User: The target is a DUF1653 domain-containing protein from Pannonibacter, possibly just one domain of it: MGAASLAGGLDPALRGSLWRHRKTQGVYRIVGRCRIEASGLHAFLYQGQDGTIWARPVDEFLDGRFERLTGEQDA

The starting binder is a nanobody: EVQLVESGGGLVQAGGSLRLSCAASGFTVSSKLMDWYRQAPGKQRVVVASIYIDGSTNYSNSVKGRFTISRDNAKNTVYLQMNSLKPEDTAVYYCAAILLDDDTGAATYYWGQGTQVTVSS

What is the site like?

Advisor: The target offers hydrophobic side chains, including L10, L14, W19, F44, V58 and L62, among charged ones such as D11, R33, D63, E67 and R68. Nanobody positions are numbered sequentially, not by an antibody scheme. All structures and outcomes here are computed predictions, with no assay behind them.

User: Binder Y52, in CDR2, rests against target G64 and E67 and hydrogen-bonds to the R68 backbone. Does Y52->T bring about stronger predicted binding than the starting reference?

Advisor: No, predicted binding weakens greatly. The variant has no reliable pose to inspect, but threonine presumably lacks the reach for tyrosine's contacts.

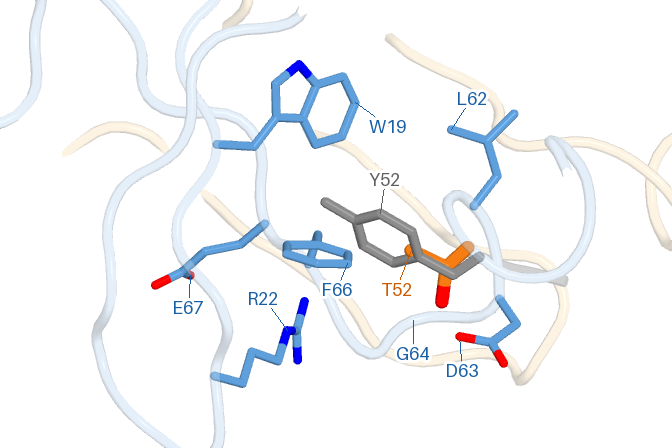
Binder Y52->T, with the old side chain gray, the new one orange, and target residues including G64 and E67 blue. The close-ups each come from a single predicted structure, whose polar contacts are dashed; the text goes by what most predictions agree on, which may be fewer bonds.

User: Does Y52->G, removing that side chain entirely, hurt predicted binding?

Advisor: Yes, it hurts in the prediction, though less than threonine. Losing the ring is a likely cause, but this pose is also uncertain, leaving glycine's milder effect unexplained.

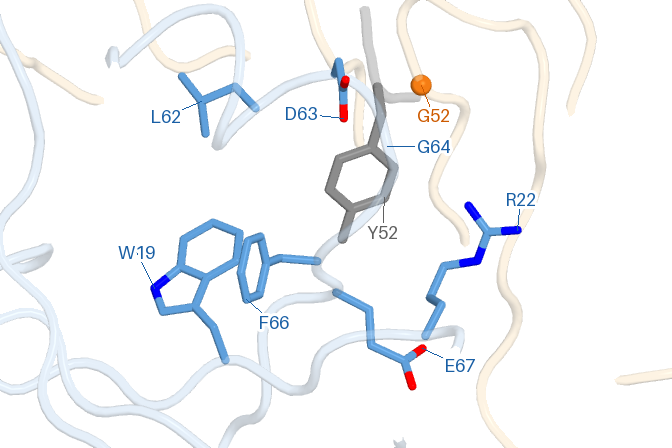
Binder Y52->G near target W19, G64 and E67.

User: Binder D35, in CDR1, forms a salt bridge with target R68. Should D35->F be avoided?

Advisor: Yes, predicted binding drops sharply, and no dependable pose emerges. Phenylalanine both removes the charge and adds a bulky ring, and either could be responsible.

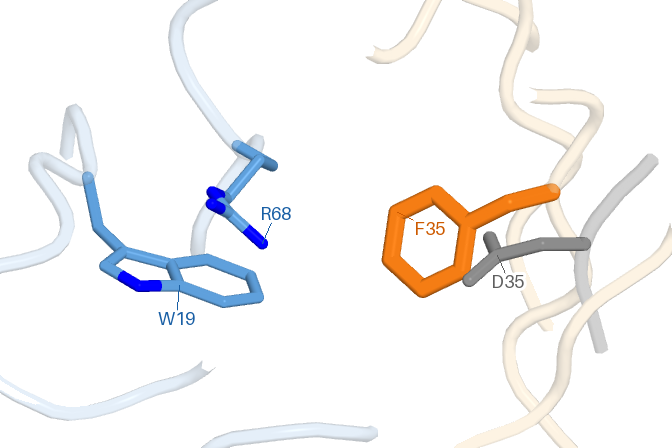
Binder D35->F beside target W19 and R68.

User: In CDR3, binder Y109 touches target D11, A13 and L14, hydrogen-bonds to R68, and bonds to D11 through its backbone. With Y109->L, would the modelled complex be more or less stable?

Advisor: About equally stable in the model, so the reference keeps tyrosine. Leucine holds only the D11 contacts, while binder L33 picks up target W19. The backbone bond may matter more here than the ring.

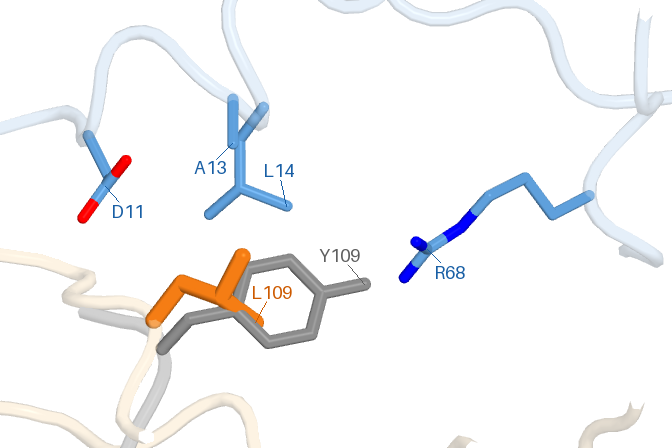
Binder Y109->L with target D11, A13, L14 and R68.

User: Binder I53, in CDR2, lies against target D59, L62 and D63 and shares a backbone hydrogen bond with L62. If I53->W were the only difference from the reference, would predicted binding remain the same?

Advisor: No, it is predicted to decrease greatly. The binder cannot be placed with confidence. Perhaps the large indole keeps the two backbones from pairing.

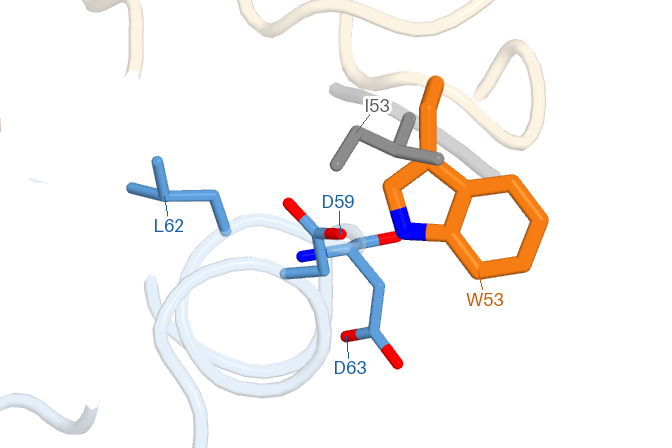
Binder I53->W with target D59, L62 and D63.

User: Binder L33, in CDR1, contacts target L62. Is L33->A deleterious to predicted binding?

Advisor: No, it is predicted to be advantageous, and this variant becomes the reference. Alanine still touches L62, while binder Y52 gains target W19 and binder T108 gains target L6. The smaller side chain may let the surfaces settle differently. Binder D35 loses its salt bridge to target R68, suggesting that the trouble with D35->F goes beyond that lost bridge.

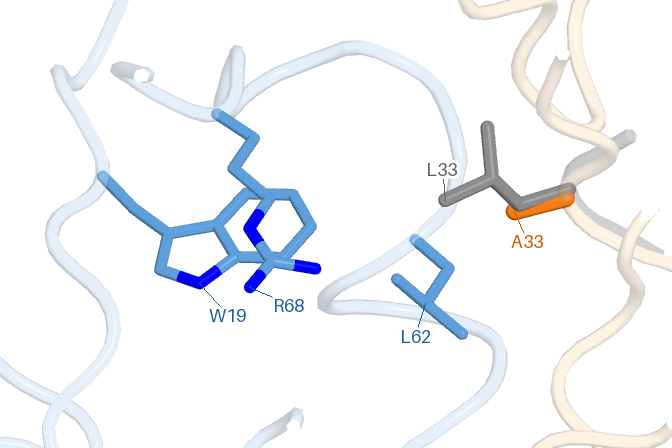
Binder L33->A near target W19, L62 and R68.

User: Binder A107, in CDR3, touches target F44 and makes backbone-to-backbone hydrogen bonds with G9 and D11. Does A107->I give stronger predicted binding than the reference?

Advisor: Yes, much stronger binding is predicted, and I107 joins A33 in the reference. The backbone bonds persist, and isoleucine reaches target L10, R33 and V58 as well as F44. Binder D102 also gains a backbone hydrogen bond to target H42. Isoleucine probably fills a largely hydrophobic pocket that alanine leaves partly empty.

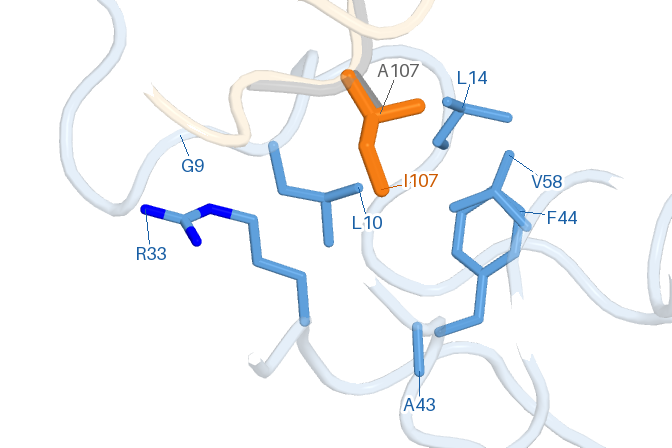
Binder A107->I among target L10, R33, F44 and V58.

User: Does I107->S, at that same spot, hurt predicted binding?

Advisor: Yes, predicted binding suffers badly. Serine keeps the backbone bonds but packs against target F44 alone. A small polar group seems a poor match for the pocket, and new hydrogen bonds from binder S56 and T104 to target R22 and R33, respectively, do not compensate.

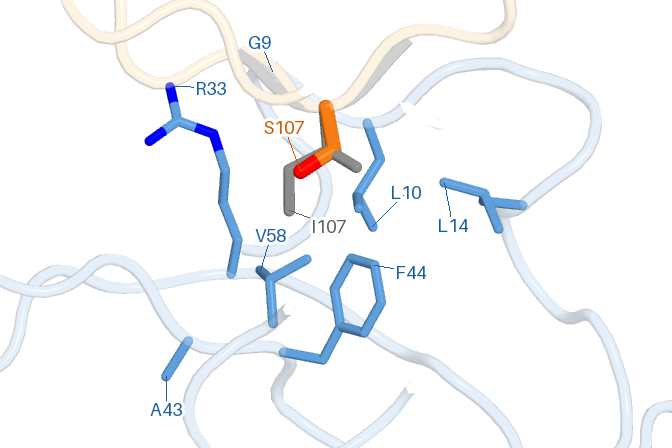
Binder I107->S among target L10, R33, F44 and V58.

User: Binder Y52 now touches target W19 in addition to G64, E67 and the R68 backbone. Should Y52->H be avoided?

Advisor: Yes, computed binding drops. Histidine retains only the G64 contact, so its smaller ring apparently cannot span the patch or replace tyrosine's hydrogen bond.

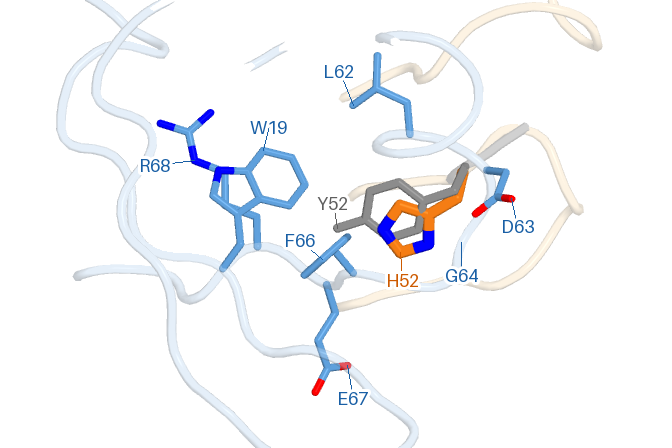
Binder Y52->H with target W19, G64, E67 and R68.

User: Binder Y59, in CDR2, has no consistent contact with the target. Would Y59->I make the modelled complex more or less stable?

Advisor: It is predicted to be about equally stable, and the reference stands. Isoleucine makes no lasting contact either, which probably explains the indifference.

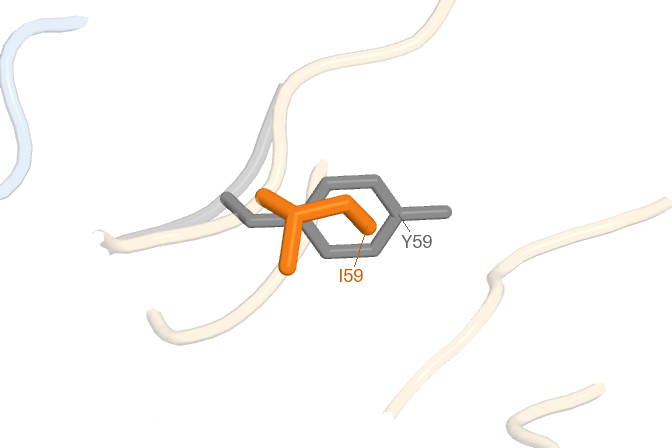
Binder Y59->I, with no target residue near enough to draw.

User: Binder I107 sits against target L10, R33, F44 and V58. With I107->W as the only change, would predicted binding remain the same?

Advisor: No, it is expected to fall steeply. Tryptophan keeps the backbone bonds and adds packing and a hydrogen bond with target H42, but loses L10, while binder D102 loses its own bond to H42. The ring is probably too large to sit as isoleucine does.

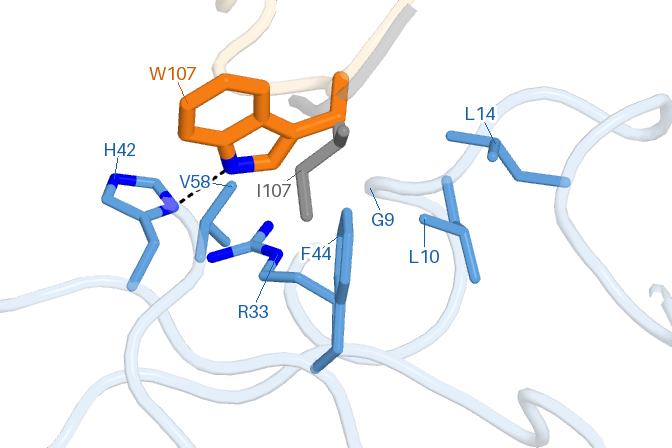
Binder I107->W among target L10, R33, H42, F44 and V58.

User: Binder T108, in CDR3, touches target L6. Is T108->Q deleterious to predicted binding?

Advisor: No, it is neutral in the prediction and is not carried forward. Glutamine leans on target D11 instead, plausibly trading one modest contact for another.

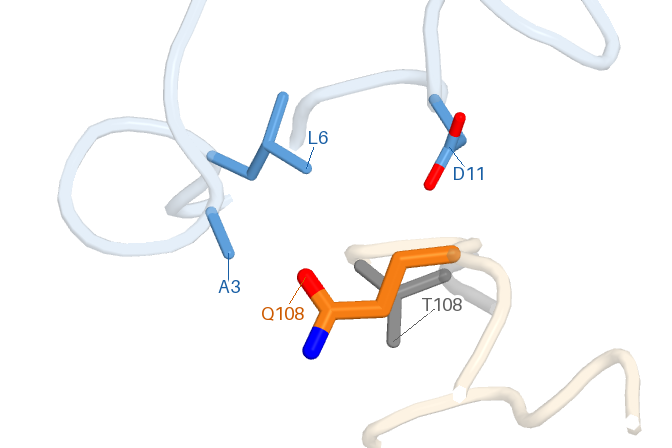
Binder T108->Q near target A3, L6 and D11.

User: Does I107->G, removing the binder side chain that meets target L10, R33, F44 and V58, bring about stronger predicted binding?

Advisor: No, predicted binding weakens greatly, with no trustworthy pose. Glycine would leave the pocket empty and may also loosen the backbone that pairs with target G9 and D11.

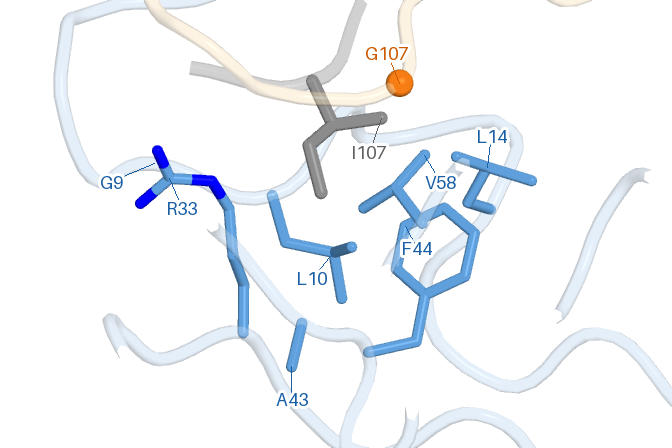
Binder I107->G among target G9, L10, F44 and V58.

User: Does I107->L, putting an isomer in that pocket, hurt predicted binding?

Advisor: Yes, it hurts in the model, though less than serine, tryptophan or glycine. Leucine touches the same target residues and keeps the backbone bonds, so the contacts do not explain the loss. Isoleucine's branching nearer the backbone may fit better.

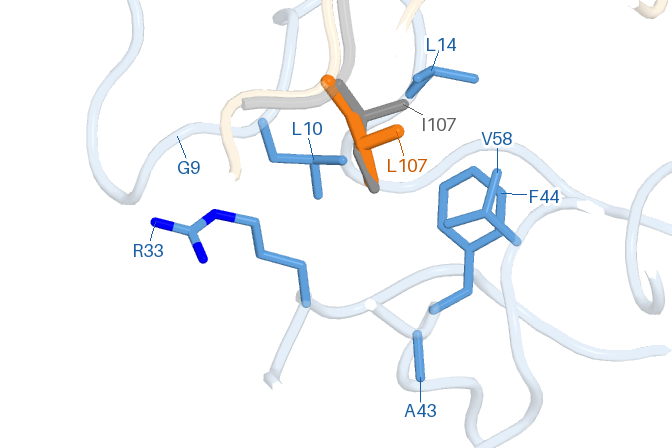
Binder I107->L among target L10, R33, F44 and V58.

User: Binder G105, in CDR3, hydrogen-bonds through its backbone to target R33. Should G105->M be avoided?

Advisor: Yes, predicted binding drops. Methionine rests on target H42, but the R33 bond disappears, as does binder D102's bond to H42. A new salt bridge between binder K32 and target D59 does not make up for this. Glycine may permit a loop shape that supports both lost bonds.

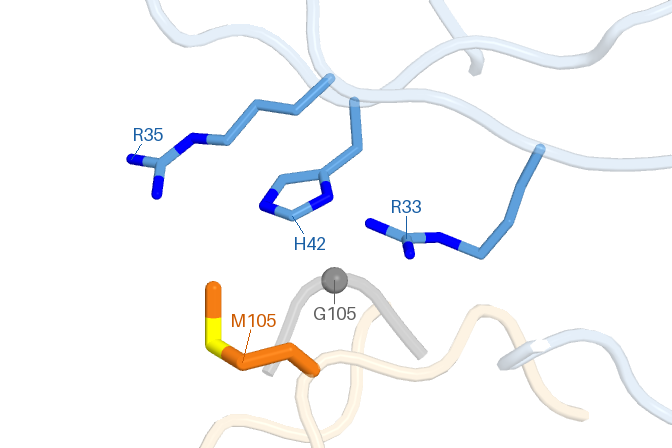
Binder G105->M near target R33, R35 and H42.

User: Binder N58, in CDR2, contacts target E67 and hydrogen-bonds to the R68 backbone. With N58->S, would the modelled complex be more or less stable?

Advisor: More stable, as modelled, so S58 enters the reference. Serine only grazes target R22, E67 and R68, and the contacts do not account for the gain. A shorter side chain might ease crowding.

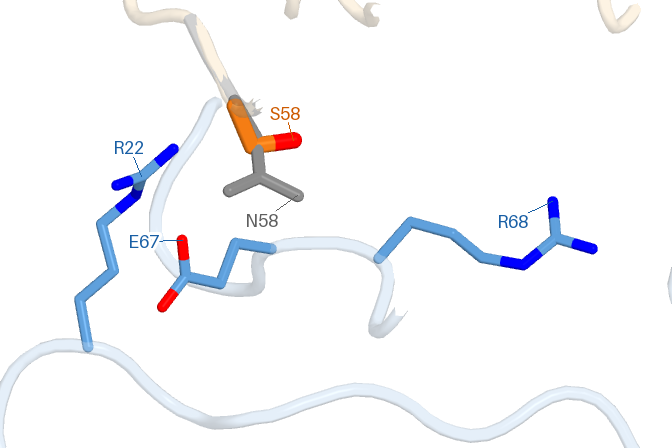
Binder N58->S beside target R22, E67 and R68.

User: With S58 present, binder Y52 still meets target W19, G64, E67 and the R68 backbone. If Y52->H were the only difference from this reference, would predicted binding remain the same?

Advisor: No, it is again predicted to decrease. Histidine touches only G64, suggesting that tyrosine's reach matters with either residue at binder position 58.

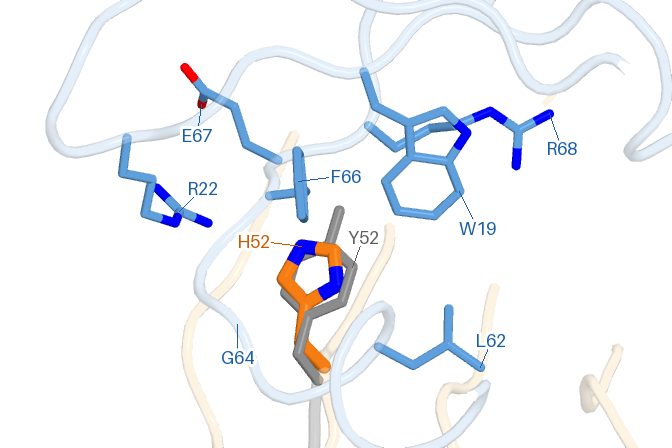
Binder Y52->H near target W19, R22, G64, E67 and R68.

User: Which design is best overall?

Advisor: The variant carrying L33->A/N58->S/A107->I, which has a confidently modelled interface and is predicted to bind far better than the start: EVQLVESGGGLVQAGGSLRLSCAASGFTVSSKAMDWYRQAPGKQRVVVASIYIDGSTSYSNSVKGRFTISRDNAKNTVYLQMNSLKPEDTAVYYCAAILLDDDTGAITYYWGQGTQVTVSS

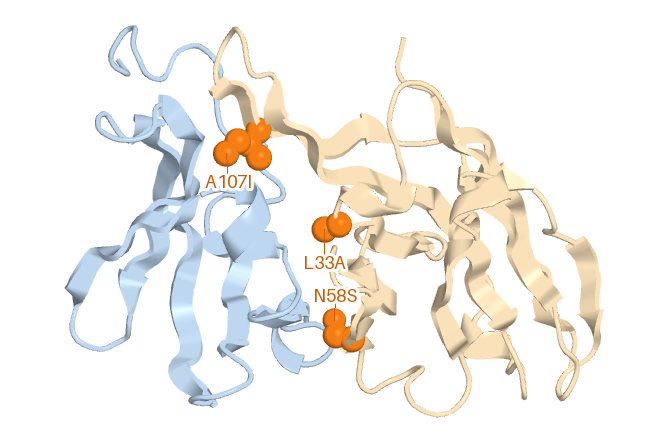
The whole final complex, with the target pale blue, the binder pale orange, and side chains that differ from the start as orange spheres.

User: What does this target want from a binder?

Advisor: The predictions favor a medium-sized, branched hydrophobic side chain at binder position 107, with isoleucine the best tried against target L10, R33, F44 and V58. In CDR2 they favor tyrosine at 52, spanning target W19, G64 and E67, and isoleucine over tryptophan at 53. Backbone hydrogen bonds accompany this packing, from CDR3 to target G9 and D11 and from CDR2 to target L62 and D63.

Around those anchors, they favor small binder residues: alanine at 33, serine at 58 and glycine at 105. Binder positions 59, 108 and 109 each tolerate the one replacement tried. The predictions argue against phenylalanine at 35, shorter side chains at 52, and tiny, polar or oversized residues at 107.